# Tuning a minibinder against a thiol:disulfide interchange protein

The target is a thiol:disulfide interchange protein from Alteromonadales, or possibly one domain of it. Its binding site spans helices and neighboring loops, mixing hydrophobic surface with polar and charged side chains.

Target sequence: MYRNFLISIFILLSFNSTVHAVEFTEGDYYIEIEGDATKSKEITEFFSFFCPHCFKQEPLMKELIASLPADATFKKNHVDSMPGQNIEIEQALTKALITADILKVKEKIVAAIFQYIHSDKAKFNDEKEIKNLFLINGVDGDQFDKTFASFSVNTQFKKMQKKTKALRQQGIGSVPTLIINGKYKPVTGKIKSMDEYKKLISYLLNKPA

Starting binder, a helical minibinder of 66 residues: MTKKELEEEFWLHLMAHPEVANYFYSDEEERKKYGYDKIVEKFKKEKPDKYEKIDKLHKKVEKVEQ

Structure prediction before any mutation:
Amino acid sequence: MYRNFLISIFILLSFNSTVHAVEFTEGDYYIEIEGDATKSKEITEFFSFFCPHCFKQEPLMKELIASLPADATFKKNHVDSMPGQNIEIEQALTKALITADILKVKEKIVAAIFQYIHSDKAKFNDEKEIKNLFLINGVDGDQFDKTFASFSVNTQFKKMQKKTKALRQQGIGSVPTLIINGKYKPVTGKIKSMDEYKKLISYLLNKPA
Amino acid sequence: MTKKELEEEFWLHLMAHPEVANYFYSDEEERKKYGYDKIVEKFKKEKPDKYEKIDKLHKKVEKVEQ
Repeated sequence: MYRNFLISIFILLSFNSTVHAVEFTEGDYYIEIEGDATKSKEITEFFSFFCPHCFKQEPLMKELIASLPADATFKKNHVDSMPGQNIEIEQALTKALITADILKVKEKIVAAIFQYIHSDKAKFNDEKEIKNLFLINGVDGDQFDKTFASFSVNTQFKKMQKKTKALRQQGIGSVPTLIINGKYKPVTGKIKSMDEYKKLISYLLNKPA
Repeated sequence: MTKKELEEEFWLHLMAHPEVANYFYSDEEERKKYGYDKIVEKFKKEKPDKYEKIDKLHKKVEKVEQ
């Protein structure tokens, strides 16, 4: 009678100890930043077109975007004031990113700008060279000019600058940086795989603000 | 470890230390032009174990790209 009881207890204890979810603890896997939580599930990538790391991670970001739930959005926030760069060109590239988003050619234009800087080793000397990338990619020149100078592009540009400034005032100045729901910055030092990274992103997207 | 898995592990370590990431994705001329070499020199002195891990992964990635 006692022998069968001991076997049953051992089996139950073994089954109960076999599965524990990875616990994503604050500090080890993410930090909370100051600012307003977003109303909906959102990933924002703070990046620069001049950042080689930002360029090289684009395939991984595309893979991450494809893995997102239908109620989550992915946004890019182009930063300025990178070492050795012309601020006027950087700001024009931010407006170009917004223009490409409005004109629904964002993926094509983002790839073209990264290619121009990092693969072709070419320089933007003025806004004409930025416009030429849109023209080569099938965007109507008058449509580009109208959109690029629009109130909507200028308003979104100022919002991106404000978000960049808010992060930098908290000591978060490196690019690329992901911010989840406006509140969480992932920390990757203990992440062992891209699959685990995607699970962390999902956890943060679902985390109550 | 697959080529993809190795590249992903390298990326995760660079994301943990973004201040040095651009060095590893730049050629020698870019490293000098933008001061990435001086940033890595400082990082190597301050966090030698982290630098060694990243450098080892970088060399493995370079070998599989050949």

All structures and outcomes here are computed, so each verdict reflects a predicted interface rather than a measured affinity.

In the starting model, the binder's first helix lays Trp11 and Leu12 against largely hydrophobic surface, while its Lys4 pairs with target Glu63. The second helix brings Ala21, Asn22 and Tyr25 to the region of target Pro52 and His53. Farther along, binder Asp27 and Glu30 both form salt bridges with target Lys121.

Each candidate carries mutations in the binder and is compared with its parent, the best design so far.

## Tyr25 to Asp

The Tyr25 to Asp change is predicted to hurt binding. From the second helix, tyrosine rests against target Pro52, His53 and Lys56. Aspartate reaches all three and adds a hydrogen bond to His53, but binder Met15 loses its contact with that histidine. The new bond probably cannot repay the cost of removing a broad ring and partly shielding a charge from water.

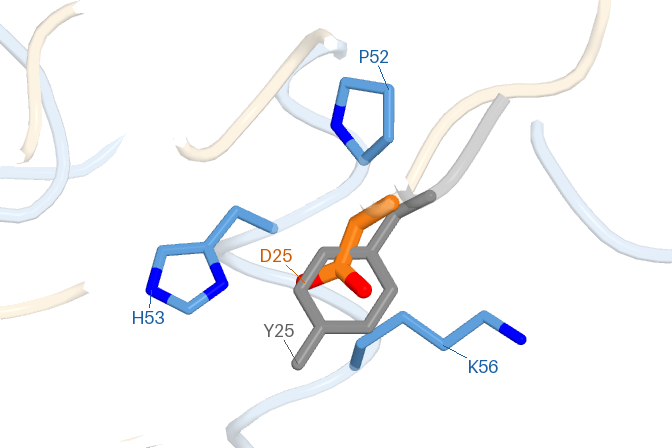
Tyr25 to Asp, with the old side chain in gray, the new one in orange, and target Pro52, His53 and Lys56 in blue. These views use one predicted model apiece and draw its polar contacts as dashes; the text goes by what most predictions agree on, which may be fewer bonds.

## Ser26 to Leu and Tyr36 to Val

Scoring Ser26 to Leu with Tyr36 to Val suggests poorer binding to the target. Both original residues only graze target Pro52. Leucine, in the loop after the second helix, settles against that proline, while valine, in the fourth helix, makes no lasting target contact. The added packing is evidently not enough, though either mutation could be responsible.

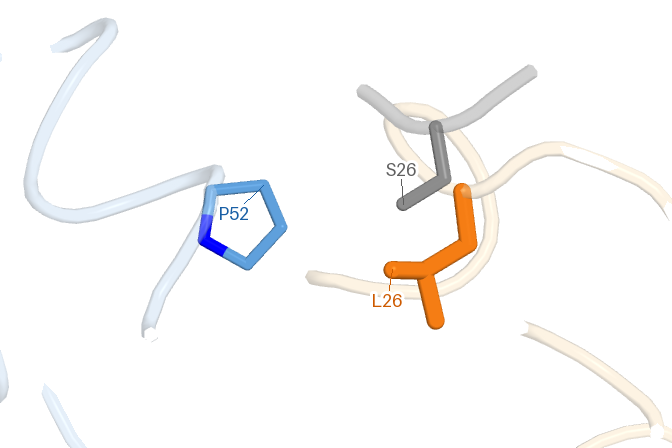
Ser26 to Leu beside target Pro52.

## Lys4 to Pro and Trp11 to Tyr

When Lys4 to Pro and Trp11 to Tyr are introduced, the modelled complex is much weaker. Tryptophan hydrogen-bonds to target Gln57 and spreads across Leu60, Met61, Met194 and Tyr197. The smaller tyrosine exchanges all this for a hydrogen bond to the backbone of target Lys56. Proline removes the salt bridge to target Glu63 and may also disturb the first helix. Both losses plausibly matter, but their shares cannot be separated.

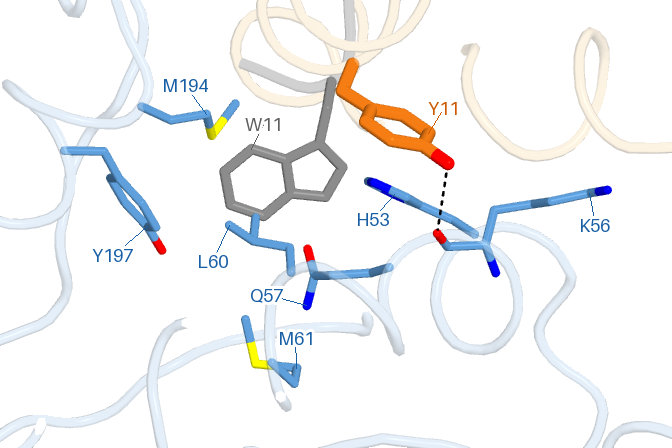
Trp11 to Tyr among target residues including Lys56, Gln57, Leu60, Met61, Met194 and Tyr197.

## Asp27 to Tyr

The Asp27 to Tyr change is expected to hurt binding. This loop position gives up its salt bridge with target Lys121, and tyrosine finds no stable partner. The binder also sits differently on the target, which suggests that the charge pair helps set its orientation.

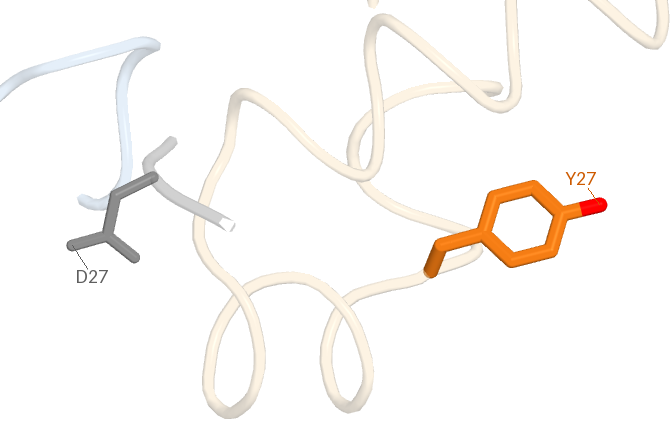
Asp27 to Tyr, with the parent laid onto the new pose and no target residue near enough to draw.

## Tyr25 to Glu

Scoring Tyr25 to Glu points to poorer predicted binding. Glutamate still meets target Pro52, His53 and Lys56. Elsewhere, binder Glu30 gains a hydrogen bond to target His118, while binder Trp11 loses its packing against target Gln57. Since both acids fare worse than tyrosine, extra reach seems no substitute for the flat, uncharged ring.

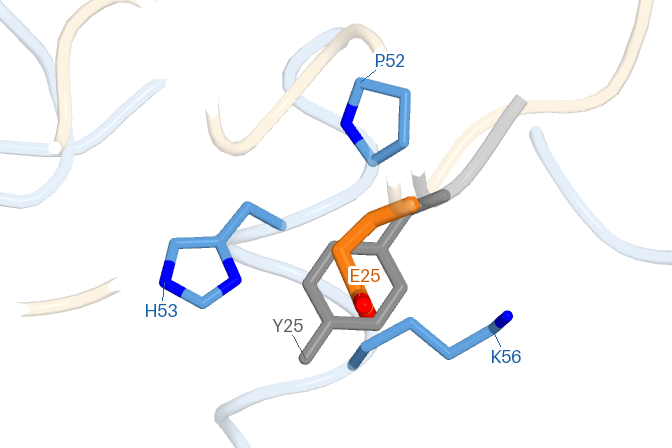
Tyr25 to Glu against target Pro52, His53 and Lys56.

## Leu12 to Lys and Tyr25 to Arg

With Leu12 to Lys and Tyr25 to Arg introduced, the complex is predicted to be far weaker. In the parent, Leu12 nestles among target Thr188, Ile191, Ser193 and Tyr197, with a backbone hydrogen bond to Thr188. The candidate cannot be placed reliably, so its new contacts are unknown. Putting flexible, charged side chains at two packing positions is a likely cause.

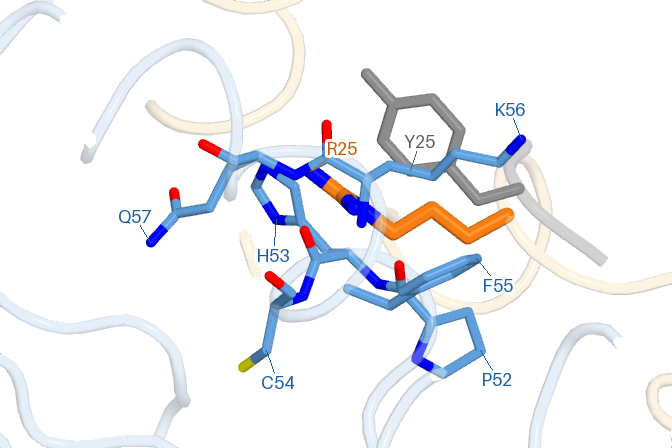
Tyr25 to Arg, with the candidate laid onto the parent's pose, beside target Pro52 through Gln57.

## Glu30 to Met

The Glu30 to Met change hurts computed binding. Glutamate, in the third helix, pairs with target Lys121, whereas methionine only brushes that lysine and target Pro52 and His118. It appears to surrender a salt bridge without gaining solid packing in return.

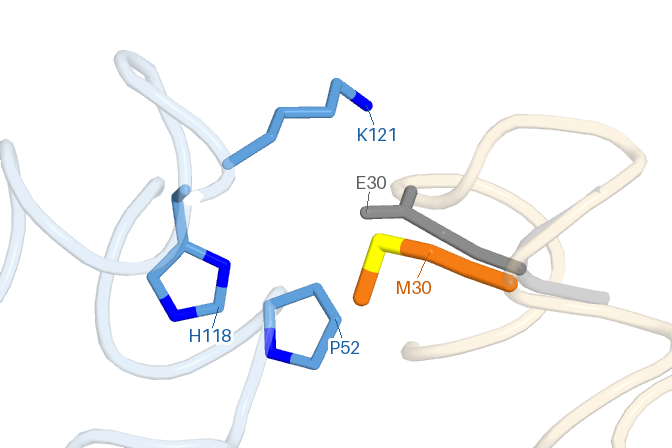
Glu30 to Met near target Pro52, His118 and Lys121.

## Glu8 to Asp and Glu9 to Lys

Scoring Glu8 to Asp with Glu9 to Lys suggests better binding to the target, and this candidate replaces the starting design as the parent. Both positions lie in the first helix. Like the glutamate before it, Asp8 leans on target Met194 and sits near the like charge of target Glu63. Position 9 goes from no regular contact to a glancing one with target Lys192.

These contacts do not explain the gain. A shorter acid or a less negative helix might ease repulsion from Glu63, but neither mutation can be credited alone.

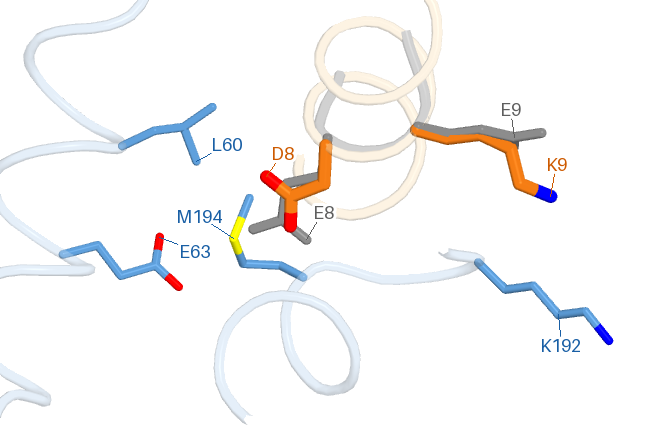
Glu8 to Asp and Glu9 to Lys with target Leu60, Glu63, Lys192 and Met194.

## Leu14 to Phe and Tyr25 to Trp

When Leu14 to Phe and Tyr25 to Trp are introduced, the predicted complex is much weaker. Trp25 keeps tyrosine's three partners, while position 14, in the first helix, loses its faint touch on target His53. Meanwhile binder Trp11 shifts toward target His53 and Lys56, giving up its hydrogen bond to Gln57 and its packing with Met61 and Met194. Added bulk at one or both positions may be unseating a residue that was never mutated.

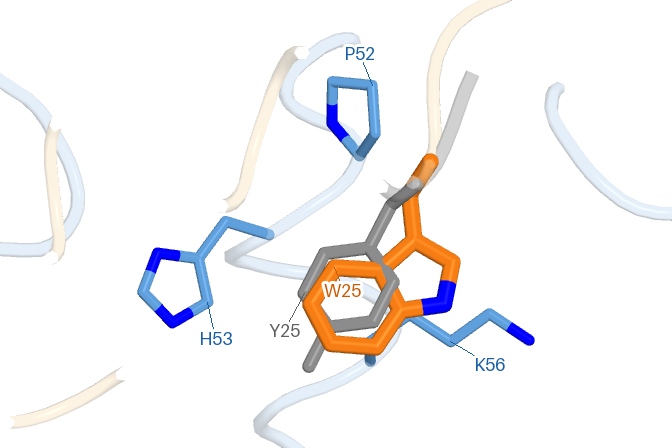
Tyr25 to Trp against target Pro52, His53 and Lys56.

## Ala21 to Leu and Tyr36 to Ala

Changing Ala21 to Leu and Tyr36 to Ala is predicted to hurt binding badly. Leucine lies against target His53 as alanine did, and position 36 loses its light contact with target Pro52. Binder Asn22 lets go of target Pro52 and the His53 backbone, and the salt bridge from binder Glu30 disappears. Binder Tyr34 picks up target Phe50 and Pro83, apparently without making up the loss. Leucine may crowd the second helix, although trimming Tyr36 could also contribute.

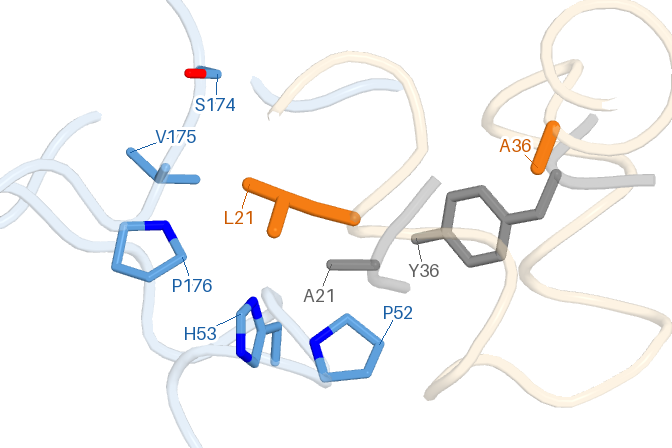
Ala21 to Leu and Tyr36 to Ala with target Pro52, His53, Ser174, Val175 and Pro176.

## Asp8 to Glu and His13 to Ser

Scoring Asp8 to Glu with His13 to Ser suggests far poorer binding. The contacts offer no explanation: position 8 stays beside target Glu63 and Met194, and neither residue at position 13 steadily engages the target. The result fits a preference for Asp8, but serine could equally destabilize the first helix.

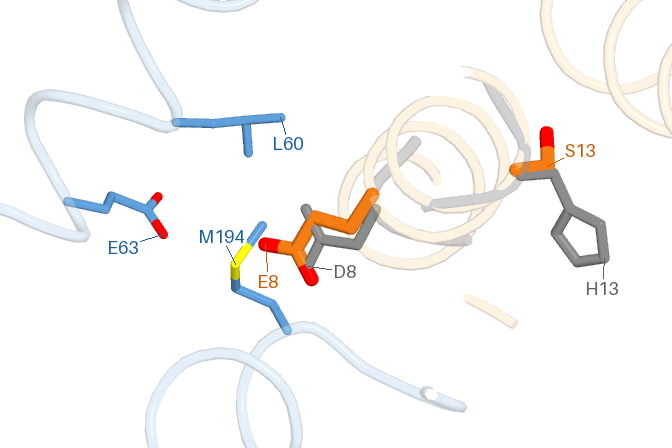
Asp8 to Glu and His13 to Ser with target Leu60, Glu63 and Met194.

## Ala21 to Gln and Tyr36 to His

When Ala21 to Gln and Tyr36 to His are introduced, the modelled complex is weaker. Glutamine adds a hydrogen bond to target His53, as does binder Trp11, while position 36 loses touch with target Pro52. Trp11 also stops packing against target Gln57, and binder Glu30 parts from target Lys121. Again, a larger residue at 21 and a replacement for Tyr36 come with losses elsewhere, which may outweigh the new bonds.

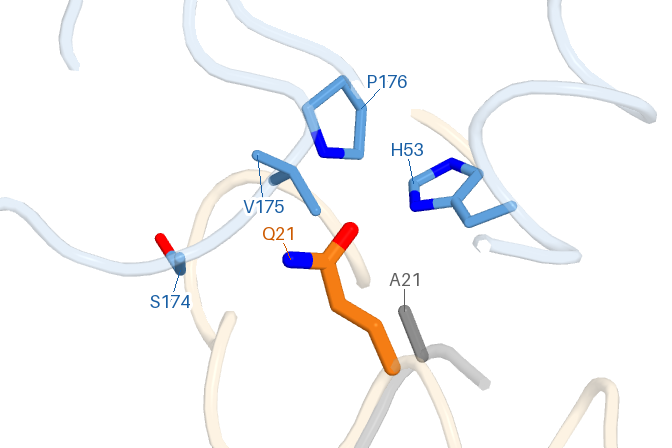
Ala21 to Gln near target His53, Ser174, Val175 and Pro176.

## Asn22 to Met and Asp27 to Gly

Changing Asn22 to Met and Asp27 to Gly is expected to hurt binding severely. Methionine retains contact with target Pro52 but, lacking an amide, loses the hydrogen bond to the target's His53 backbone. Glycine cannot pair with target Lys121, and binder Glu30 releases that lysine too. The parent's hydrogen bond from Tyr34 to target Gln85 also goes. Together, the mutations seem to undo a set of polar contacts that position the binder.

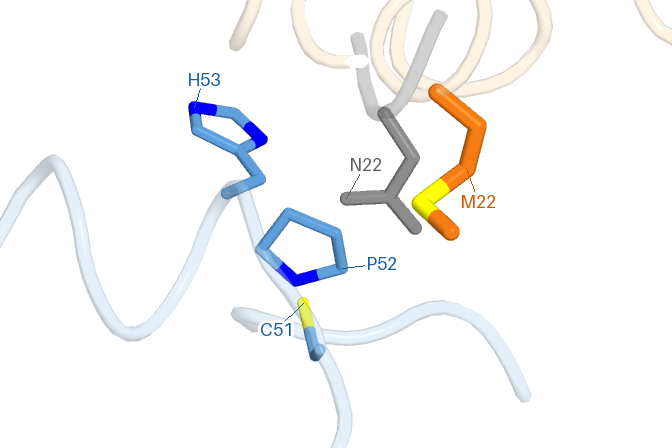
Asn22 to Met beside target Cys51, Pro52 and His53.

## Leu12 to Phe

Scoring Leu12 to Phe indicates much poorer predicted binding. Leucine fits among target Thr188, Ile191, Ser193 and Tyr197, but phenylalanine yields no trustworthy arrangement of the complex. Both are hydrophobic, so the likely problem is shape: a larger, rigid ring may not fit where a branched chain does.

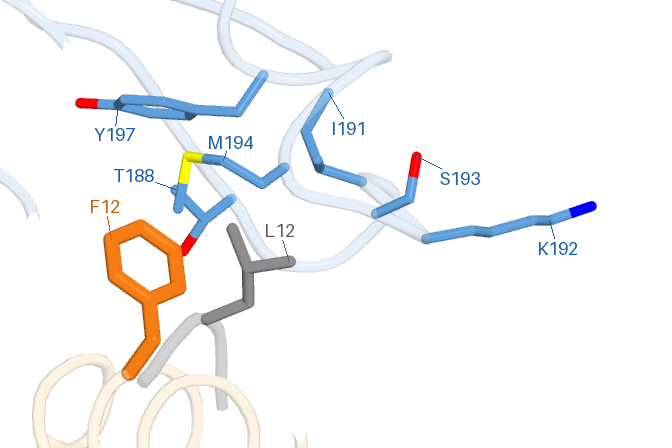
Leu12 to Phe, with the candidate laid onto the parent's pose, near target Thr188, Ile191, Ser193 and Tyr197.

## Lys4 to Ser

When Lys4 to Ser is introduced, the computed complex is far weaker. Short, neutral serine loses the salt bridge to target Glu63, and the only gain is a contact between binder Tyr34 and target Gly84. This single mutation shows that Lys4 matters in its own right, perhaps partly because it offsets the repulsion between binder Asp8 and the same glutamate.

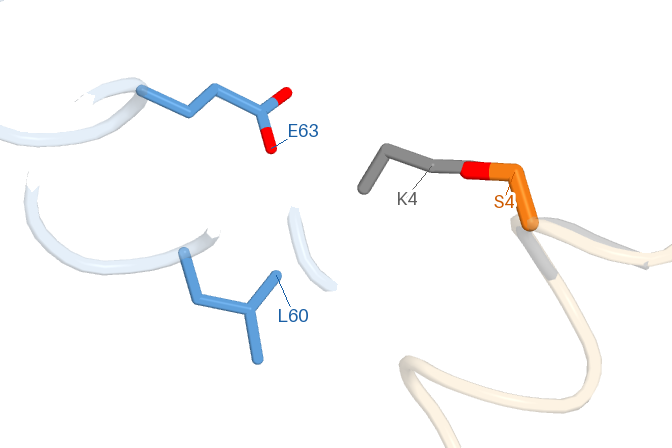
Lys4 to Ser near target Leu60 and Glu63.

## Glu30 to Trp

The Glu30 to Trp change is predicted to help binding, and Trp30 joins Asp8 and Lys9 in the new parent. The salt bridge from position 30 is lost, but the indole ring lies against target Pro52, Ile117 and His118, while binder Asp27 still pairs with target Lys121. Methionine gave up the same bridge and only skimmed this area. A broad, rigid ring probably covers enough surface to make the exchange worthwhile.

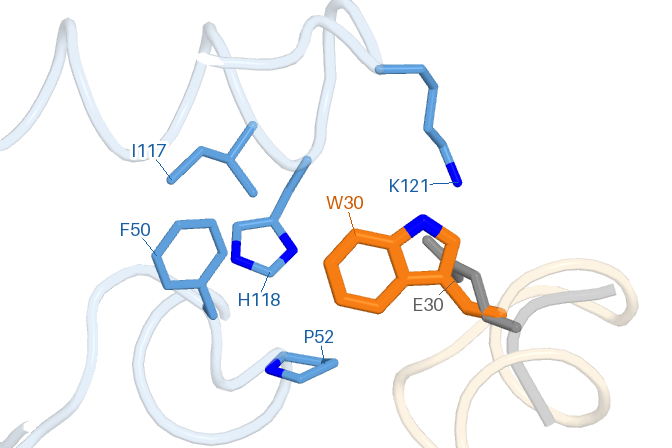
Glu30 to Trp among target Phe50, Pro52, Ile117, His118 and Lys121.

## Leu14 to Val

Scoring Leu14 to Val suggests poorer binding to the target. Both residues make only marginal contact with target His53, and binder Trp11 even gains a hydrogen bond to it, so the contacts leave the result unexplained. Valine branches close to the backbone and favors helices less than leucine does, which may be the cost.

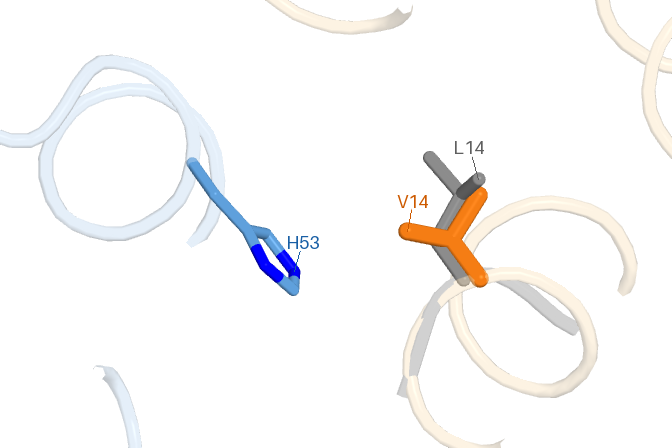
Leu14 to Val beside target His53.

## Tyr25 to Arg

When Tyr25 to Arg is introduced alone, the complex is predicted to be much weaker. The parent's tyrosine covers target Pro52, His53 and Lys56, whereas this candidate's placement is too uncertain to read. Arginine lacks the aromatic ring and may be repelled by Lys56. It could therefore account for the earlier result with Leu12 to Lys, though that does not show Lys12 to be harmless.

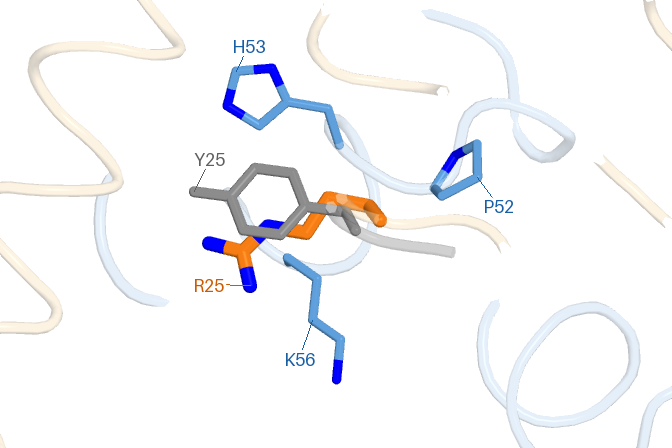
Tyr25 to Arg with target Pro52, His53 and Lys56.

## The final design

The best design carries Glu8 to Asp, Glu9 to Lys and Glu30 to Trp. Its predicted binding is far better than that of the starting design, and its interface is modelled with confidence.

Final sequence: MTKKELEDKFWLHLMAHPEVANYFYSDEEWRKKYGYDKIVEKFKKEKPDKYEKIDKLHKKVEKVEQ

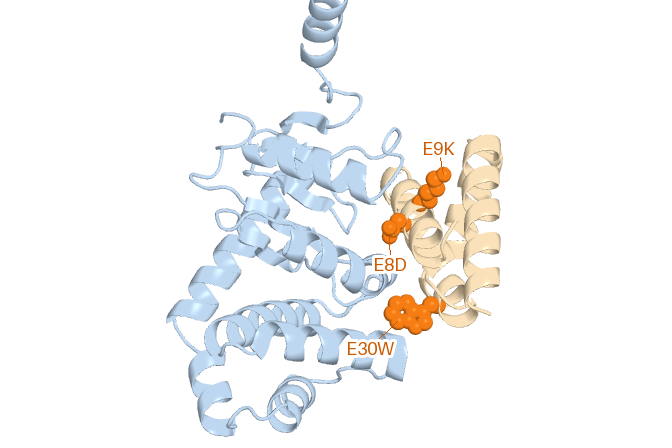
The whole final complex, with the target in pale blue, the binder in pale orange, and the side chains that differ from the start as orange spheres.

## What this target wants from a binder

On the binder's first helix, the predictions favor a positive charge at position 4 to meet target Glu63, and leucine at 12 to fit beside target Ile191 and Tyr197. Trp11 appears to anchor the helix across target Leu60, Met61 and Met194, although it is never mutated alone. Asp8 and Lys9 are favored as a pair.

Around target Pro52 and His53, the binder's Tyr25 is preferred to either acid or to arginine. A small Ala21 and a hydrogen-bonding Asn22 also look useful, as does Tyr36, though this evidence comes from paired mutations. Binder Asp27 supplies the charge for target Lys121, and position 30 does best with a large aromatic side chain reaching target Ile117 and His118.

The predictions argue against charge at binder position 25, a bulky ring at 12, valine at 14, and giving up a salt bridge without substantial packing in return. They favor mutations that leave the existing contacts in place, since an added hydrogen bond or contact does not by itself make a better design.